# Tuning a helical minibinder against HPr, change by change

The surface this binder covers on HPr, a phosphocarrier protein from Paenibacillus, is a hydrophobic helical patch of leucine and isoleucine. Around it lie a histidine, an arginine and loops that offer acidic side chains and exposed backbone.

Target: MQKTFKITSEDGIHARPATALVNTANKFKSEVFAESGGRKVTMKSILGVLSFGLEPGDTITFLASGEDEAEVMAALEDIMVKEGLGDLHE

Starting binder, 91 residues: SAAEELLSVAKELAKLDPKRFRAQANLAEYLVEAFAAIAAGKGDVGAKRIESALVLDYMESSFTREFPSASPEEQRLIRESLRLVREIKNQ

This is the structural model for those sequences.
């Protein structure tokens, strides 16, 4: 299962919202990855997420695979929207 | 603190060239917050120490890689950033 978001935050995904995303991903059993600019990193580690250096207009794709993949994806989407980080991209 | 100074310098770099240096500013911000949490005994301190060490190694490698092609002003800031990264690693 995957969803792509277009970054709208002027600060991209900085330390605090990145920590929220990583902590949330770690609550679920599914494997969770993020992909942007041809790089794929685990969402369960802060280093990978912060190393993207995302700017407004960039995209990030979340990839979840496992028994609770729908639940973790919904939780990540909720953070993206509530923190104003980005919008679902088609 | 050295982490707060590193954040300040990394933010200057990110203003000059966000495509190249925004990640460094984000990682420095994480270090400031992680070290504050470690000092307060909040959360998984052991995991924060391990992750912070990996962040510092990544920042050092990335700054070193970016240095030869950076402008003179960026090179000055990268030198200061590398000094601070190494100072933190020795604490």
């Amino acid at each position: 299962m995957q969803k792509t978001f277009k970054i709208t935050s002027e600060d991209g995904i900085h330390a605090r919202p990145a920590t929220a995303l990583v902590n949330t991903a770690n609550k679920f059993k599914s494997e969770v990855f993020a992909e942007s600019g041809g790089r794929k990193v685990t969402m369960k580690s802060i280093l990978g997420v912060l190393s993207f250096g995302l700017e407004p207009g960039d995209t990030i794709t979340f990839l979840a695979s496992g028994e609770d993949e729908a639940e973790v994806m919904a939780a990540l989407e909720d953070i993206m929207v509530k923190e104003g980080l980005g919008d679902l991209h088609e | 603190s050295a982490a707060e100074e590193l954040l300040s310098v990394a933010k200057e770099l990110a203003k000059l060239d966000p495509k190249r240096f925004r990640a460094q500013a984000n990682l420095a911000e994480y270090l400031v917050e992680a070290f504050a949490a470690i000092a307060a005994g909040k959360g998984d301190v052991g995991a924060k120490r391990i992750e912070s060490a990996l962040v510092l190694d990544y920042m050092e490698s990335s700054f070193t890689r970016e240095f030869p092609s950076a402008s003179p002003e960026e090179q000055r800031l990268i030198r200061e950033s590398l000094r601070l990264v190494r100072e933190i690693k020795n604490q």

The binder's second helix runs from target Glu55, past Leu50, to Arg16, while its third helix covers target Ile46 and Leu47. Every structure and binding verdict here comes from computation rather than experiment. Each candidate is compared with the parent, meaning the best design up to that point.

## Glu51→Arg

The Glu51→Arg variant's predicted grip on the target is far looser than before. In the parent, this third-helix glutamate hydrogen-bonds to target Ser45 and the backbone of Ile46 and Leu47, and rests against Ile46. With arginine, the binder cannot be placed reliably. Backbone NH groups at the start of a helix welcome a carboxylate, so a positive side chain is probably a poor match.

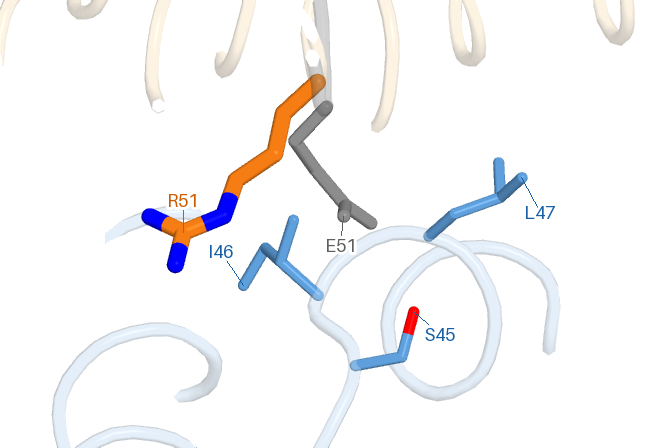
Glu51→Arg, with the old side chain in gray, the new one in orange and target Ser45, Ile46 and Leu47 in blue. In every panel, a dashed line is a polar contact in that particular model; the text counts only contacts that most of the models share.

## Ala23→Met

Within the binder, Ala23→Met sharply decreases predicted affinity. The alanine, in the second helix, sits against target Ser51, and the methionine candidate yields no trustworthy complex. My reading is that the two proteins approach too closely here to admit a long side chain.

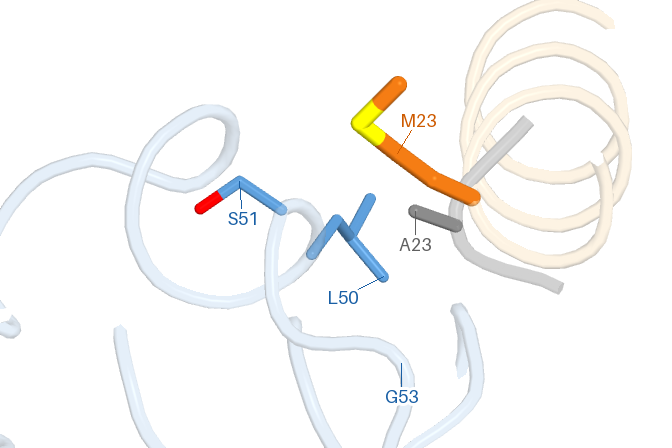
Ala23→Met beside target Leu50, Ser51 and Gly53.

## Glu51→Lys

Should the binder carry Glu51→Lys, its affinity is expected to fall steeply. Lysine cannot accept hydrogen bonds as glutamate does around target Ser45, and no dependable binding mode emerges. Together with the arginine result, this suggests that the site rejects long, positive side chains.

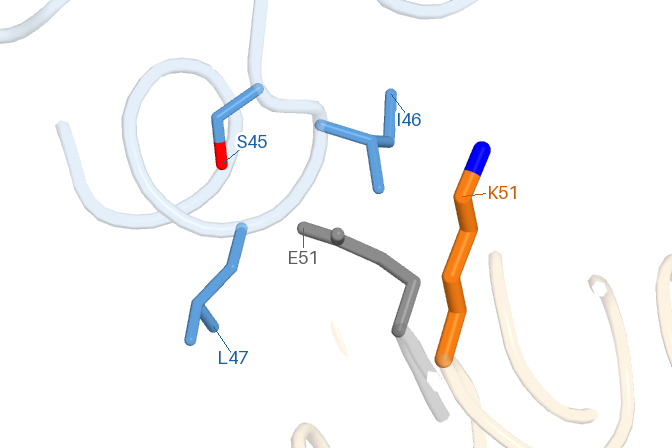
Glu51→Lys with target Ser45, Ile46 and Leu47.

## Arg22→Asn

Arg22→Asn leaves the design a weaker binder in the model. The second-helix arginine hydrogen-bonds to the backbone of target Glu10 and Leu54 and lies against Gly53 and Glu55. Asparagine keeps only the Gly53 contact, probably for lack of reach. Elsewhere, binder Lys19 gains a salt bridge to target Asp58, while binder Val55 loses touch with target Leu47.

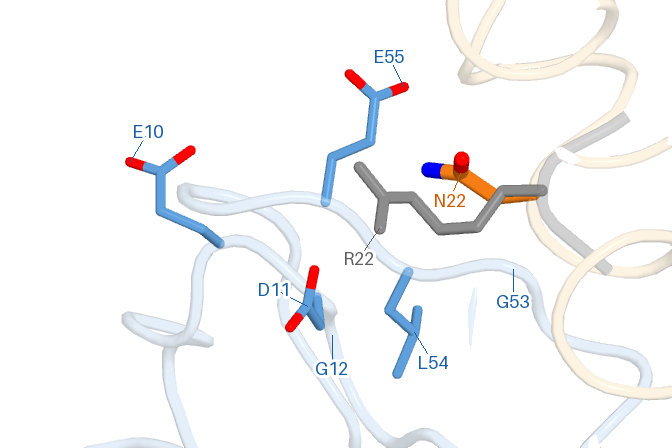
Arg22→Asn among target Glu10, Gly53, Leu54 and Glu55.

## Lys19→Met

In the computational screen, Lys19→Met is predicted to weaken binding. Both residues make a backbone hydrogen bond from the second helix to target Glu55, so the contacts don't explain the drop. Lysine's charge may help near acidic target Glu55 and Asp58, even without a direct salt bridge.

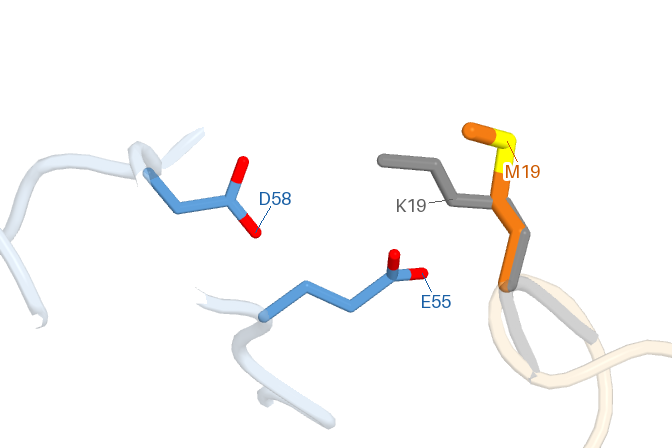
Lys19→Met near target Glu55 and Asp58.

## Lys19→Asn

The Lys19→Asn mutant is expected to bind less avidly than the parent. The backbone hydrogen bond to target Glu55 gives way to a glancing contact. A polar and a hydrophobic replacement have now both lost ground, which points toward the missing charge as a common cause.

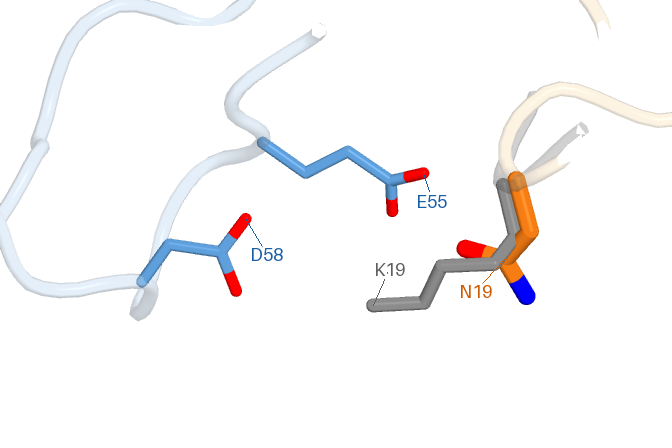
Lys19→Asn near target Glu55 and Asp58.

## Arg22→Ala

The Arg22→Ala variant's modelled grip is much looser than the parent's. A methyl group cannot span the gap to the backbone of target Glu10 and Leu54, and the binder's placement becomes uncertain. The arginine seems to anchor this end of the interface.

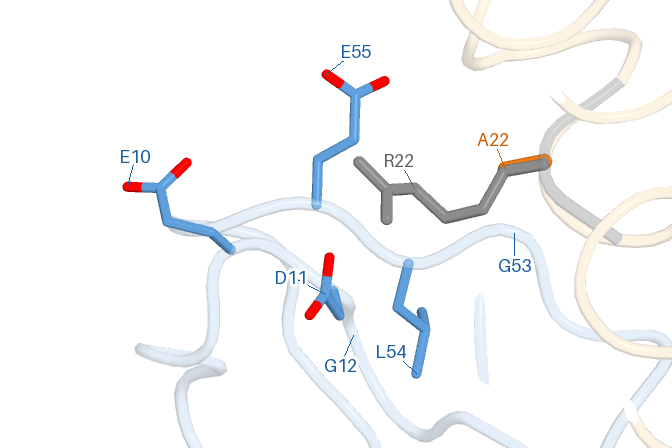
Arg22→Ala with target Glu10, Gly53, Leu54 and Glu55.

## Glu33→Leu

The Glu33→Leu change increases computed affinity and is carried forward. This second-helix position trades a salt bridge with target Arg16 for packing against the same residue. Exposed salt bridges often earn little because both charges must shed water, so covering the arginine's hydrocarbon stem may be the better bargain.

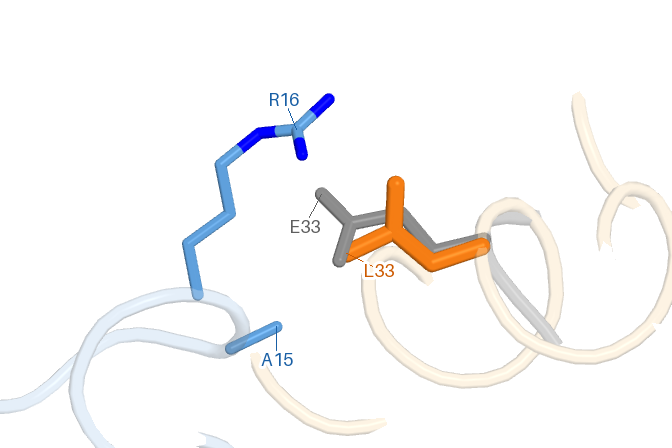
Glu33→Leu beside target Ala15 and Arg16.

## Leu16→Arg

Should the binder carry Leu16→Arg, its predicted affinity will hold about steady, so the parent stays. Neither side chain at this first-helix position keeps in contact with HPr. Binder Leu33 stops touching target Arg16 in this model, with no evident cost.

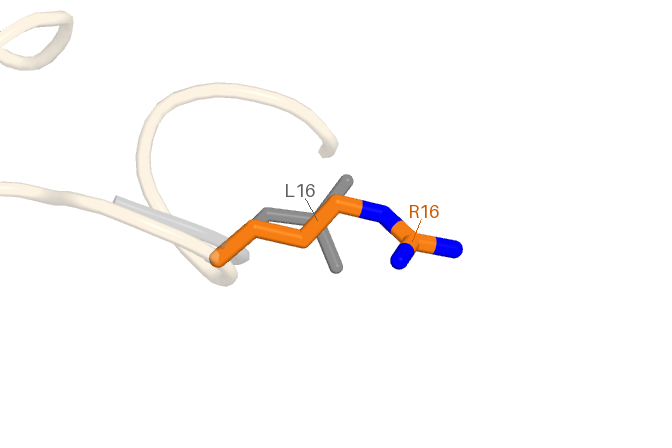
Leu16→Arg on the binder, with no target residue near enough to draw.

## Arg22→Val

Arg22→Val makes for a far weaker predicted binder. In the current parent, the arginine hydrogen-bonds to the backbone of target Glu10 and Asp11 and leans on Gly53 and Glu55. Valine retains only Gly53, and binder Asn26 loses contact with target Leu50. Like asparagine and alanine, valine apparently lacks the length and charge these loops favor.

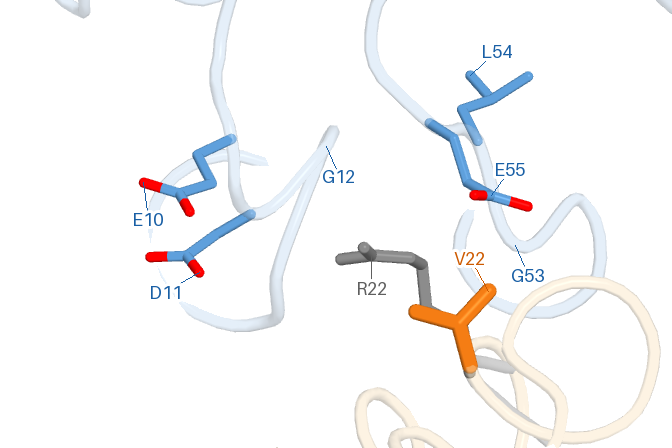
Arg22→Val among target Glu10, Asp11, Gly53 and Glu55.

## Asn26→Tyr

The screen predicts that Asn26→Tyr strengthens binding, and this candidate becomes the parent. Asparagine, midway along the second helix, touches target His14 and Leu50. Tyrosine keeps those, adds Ile13 and Gly53, and hydrogen-bonds to the backbone of target Asp11 and Leu54.

The neighbors adjust too: binder Glu29 gains a hydrogen bond to target His14, while binder Arg22 loses its bonds to target Glu10 and Asp11. The ring likely fills space that asparagine leaves empty, with its hydroxyl taking over some of the arginine's job.

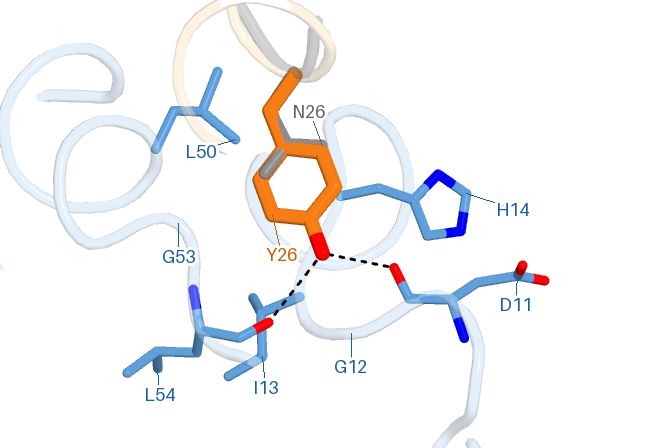
Asn26→Tyr among target Asp11, Ile13, His14, Leu50, Gly53 and Leu54.

## Lys19→Arg + Val55→Ile

The Lys19→Arg + Val55→Ile mutant is expected to bind more avidly than the parent, and both changes are kept. Binder Lys19 only grazes target Glu55 in this parent, whereas arginine forms a salt bridge with target Asp58. On the third helix, isoleucine meets target Leu47 as valine does, but offers more hydrocarbon. Binder Glu51 loses its hydrogen bond to target Ser45. This candidate alone cannot tell us which change earns the gain.

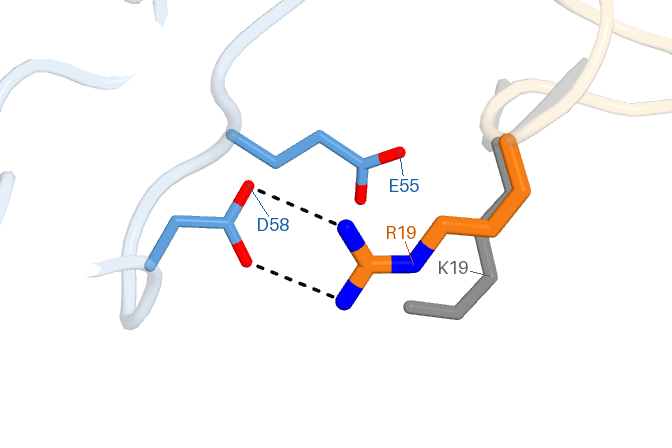
Lys19→Arg near target Glu55 and Asp58.

## Glu51→Asp

The Glu51→Asp variant's computed grip is tighter than before, making it the new parent. Both acids rest against target Ile46, and binder Arg22 loses a salt bridge to target Glu55, so the contacts offer no clear reason. Perhaps the shorter side chain holds its negative charge more comfortably by the start of the target helix.

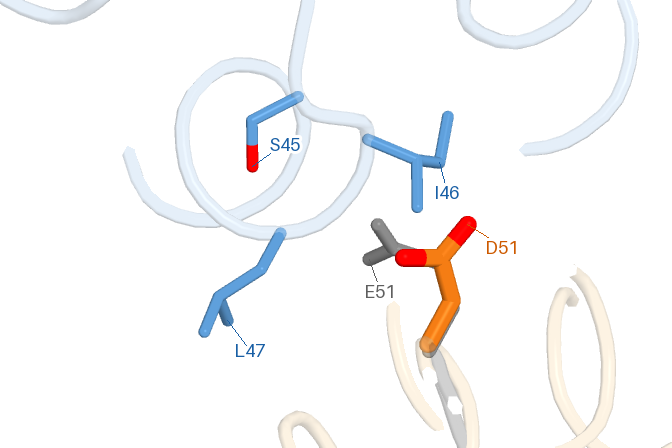
Glu51→Asp with target Ser45, Ile46 and Leu47.

## Ala23→Leu + Leu27→Asp

Together, Ala23→Leu + Leu27→Asp greatly decrease predicted affinity. In the parent, these second-helix residues touch target Ser51 and Leu50 respectively, but the candidate has no convincing docked arrangement. Leucine may crowd a tight spot, and aspartate may bury a charge against hydrocarbon. Either or both could be responsible.

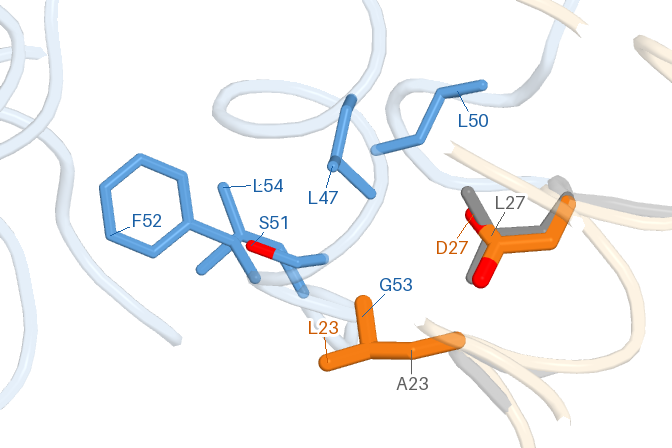
Ala23→Leu + Leu27→Asp laid onto the parent's pose, with target Leu47, Leu50, Ser51 and Gly53.

## Arg19→Lys

With Arg19→Lys, affinity is expected to stay roughly level, and the parent keeps its arginine. Lysine preserves the backbone hydrogen bond to target Glu55 but not arginine's packing against it, and neither bridges to target Asp58 in these models. Either positive residue seems adequate. That hints that Val55→Ile supplied the earlier paired gain, although the background has since changed.

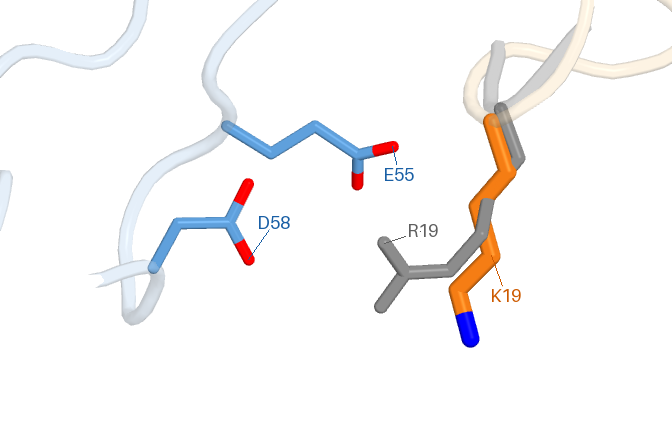
Arg19→Lys near target Glu55 and Asp58.

## Leu27→Ser

Leu27→Ser leaves a much weaker binder, according to the prediction. Leucine sits against target Leu50, which serine hardly reaches, and binder Tyr26 loses its own contact with that residue. Hydrophobic bulk here appears to support the middle of the interface.

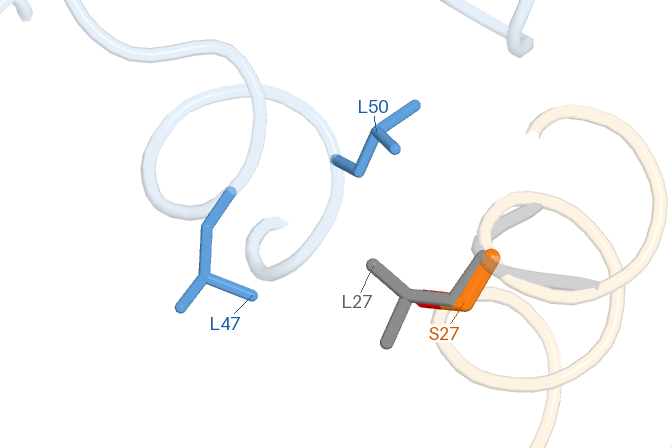
Leu27→Ser beside target Leu47 and Leu50.

## Ala23→Thr

In the screen, Ala23→Thr is predicted to weaken binding severely. Threonine keeps alanine's contact with target Ser51 and even adds a hydrogen bond to its backbone, but binder Tyr58 comes away from that serine. As with methionine, extra bulk probably wedges the surfaces apart, costing more than a new hydrogen bond returns.

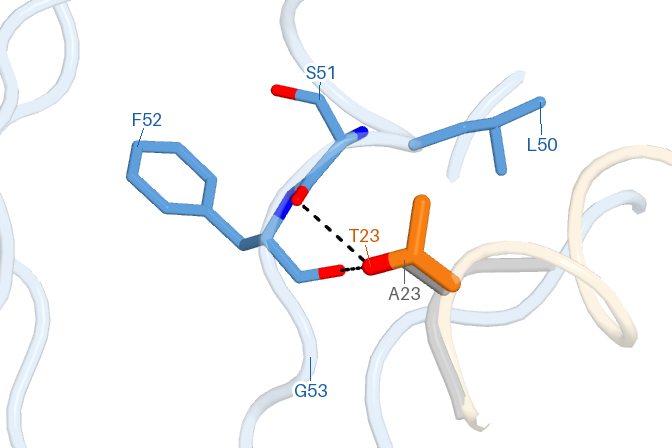
Ala23→Thr beside target Leu50, Ser51, Phe52 and Gly53.

## Glu29→Asp

The Glu29→Asp mutant is modelled to bind less avidly than the parent. The second-helix glutamate touches target His14 and Ala15, hydrogen-bonding to the histidine and to the alanine's backbone. Aspartate merely rests on Ala15, and a new contact between binder Leu27 and target Leu47 doesn't compensate. The charge is unchanged, so lost reach is the likely cause.

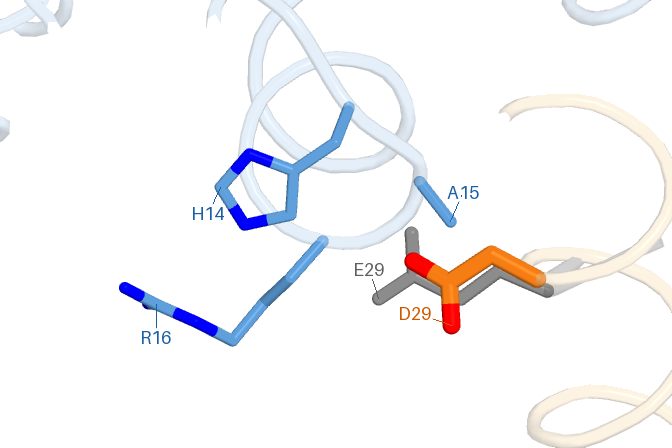
Glu29→Asp with target His14, Ala15 and Arg16.

## The resulting design and what HPr wants

The best design carries Lys19→Arg + Asn26→Tyr + Glu33→Leu + Glu51→Asp + Val55→Ile. It is predicted to bind far better than the starting binder, and its interface is modelled with confidence.

Final binder: SAAEELLSVAKELAKLDPRRFRAQAYLAEYLVLAFAAIAAGKGDVGAKRIDSALILDYMESSFTREFPSASPEEQRLIRESLRLVREIKNQ

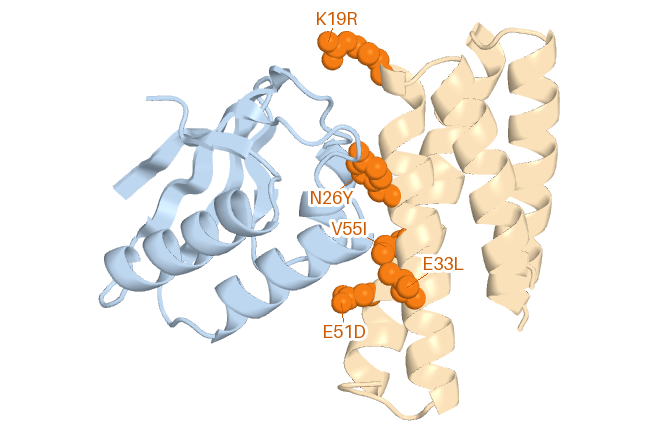
The final complex, with the target in pale blue, the binder in pale orange and side chains that differ from the start as orange spheres.

The predictions favor hydrophobic cover over target Ile46, Leu47 and Leu50, supplied by binder Leu27, Tyr30, Ile55 and Tyr58, though those two tyrosines are never varied. They also favor tyrosine at binder position 26, combining packing with hydrogen bonds to loop backbone, and leucine over glutamate at 33, against target Arg16.

Around that center, they prefer a positive residue at binder position 19 and arginine at 22, both facing acidic loops. Acids need matching to their sites: the longer glutamate at binder position 29 to reach target His14, and the shorter aspartate at 51 beside target Ile46.

On the binder, the predictions argue against anything bulkier than alanine at 23, a small polar residue at 27, a neutral residue at 19, shorter side chains at 22 or 29, and positive charge at 51.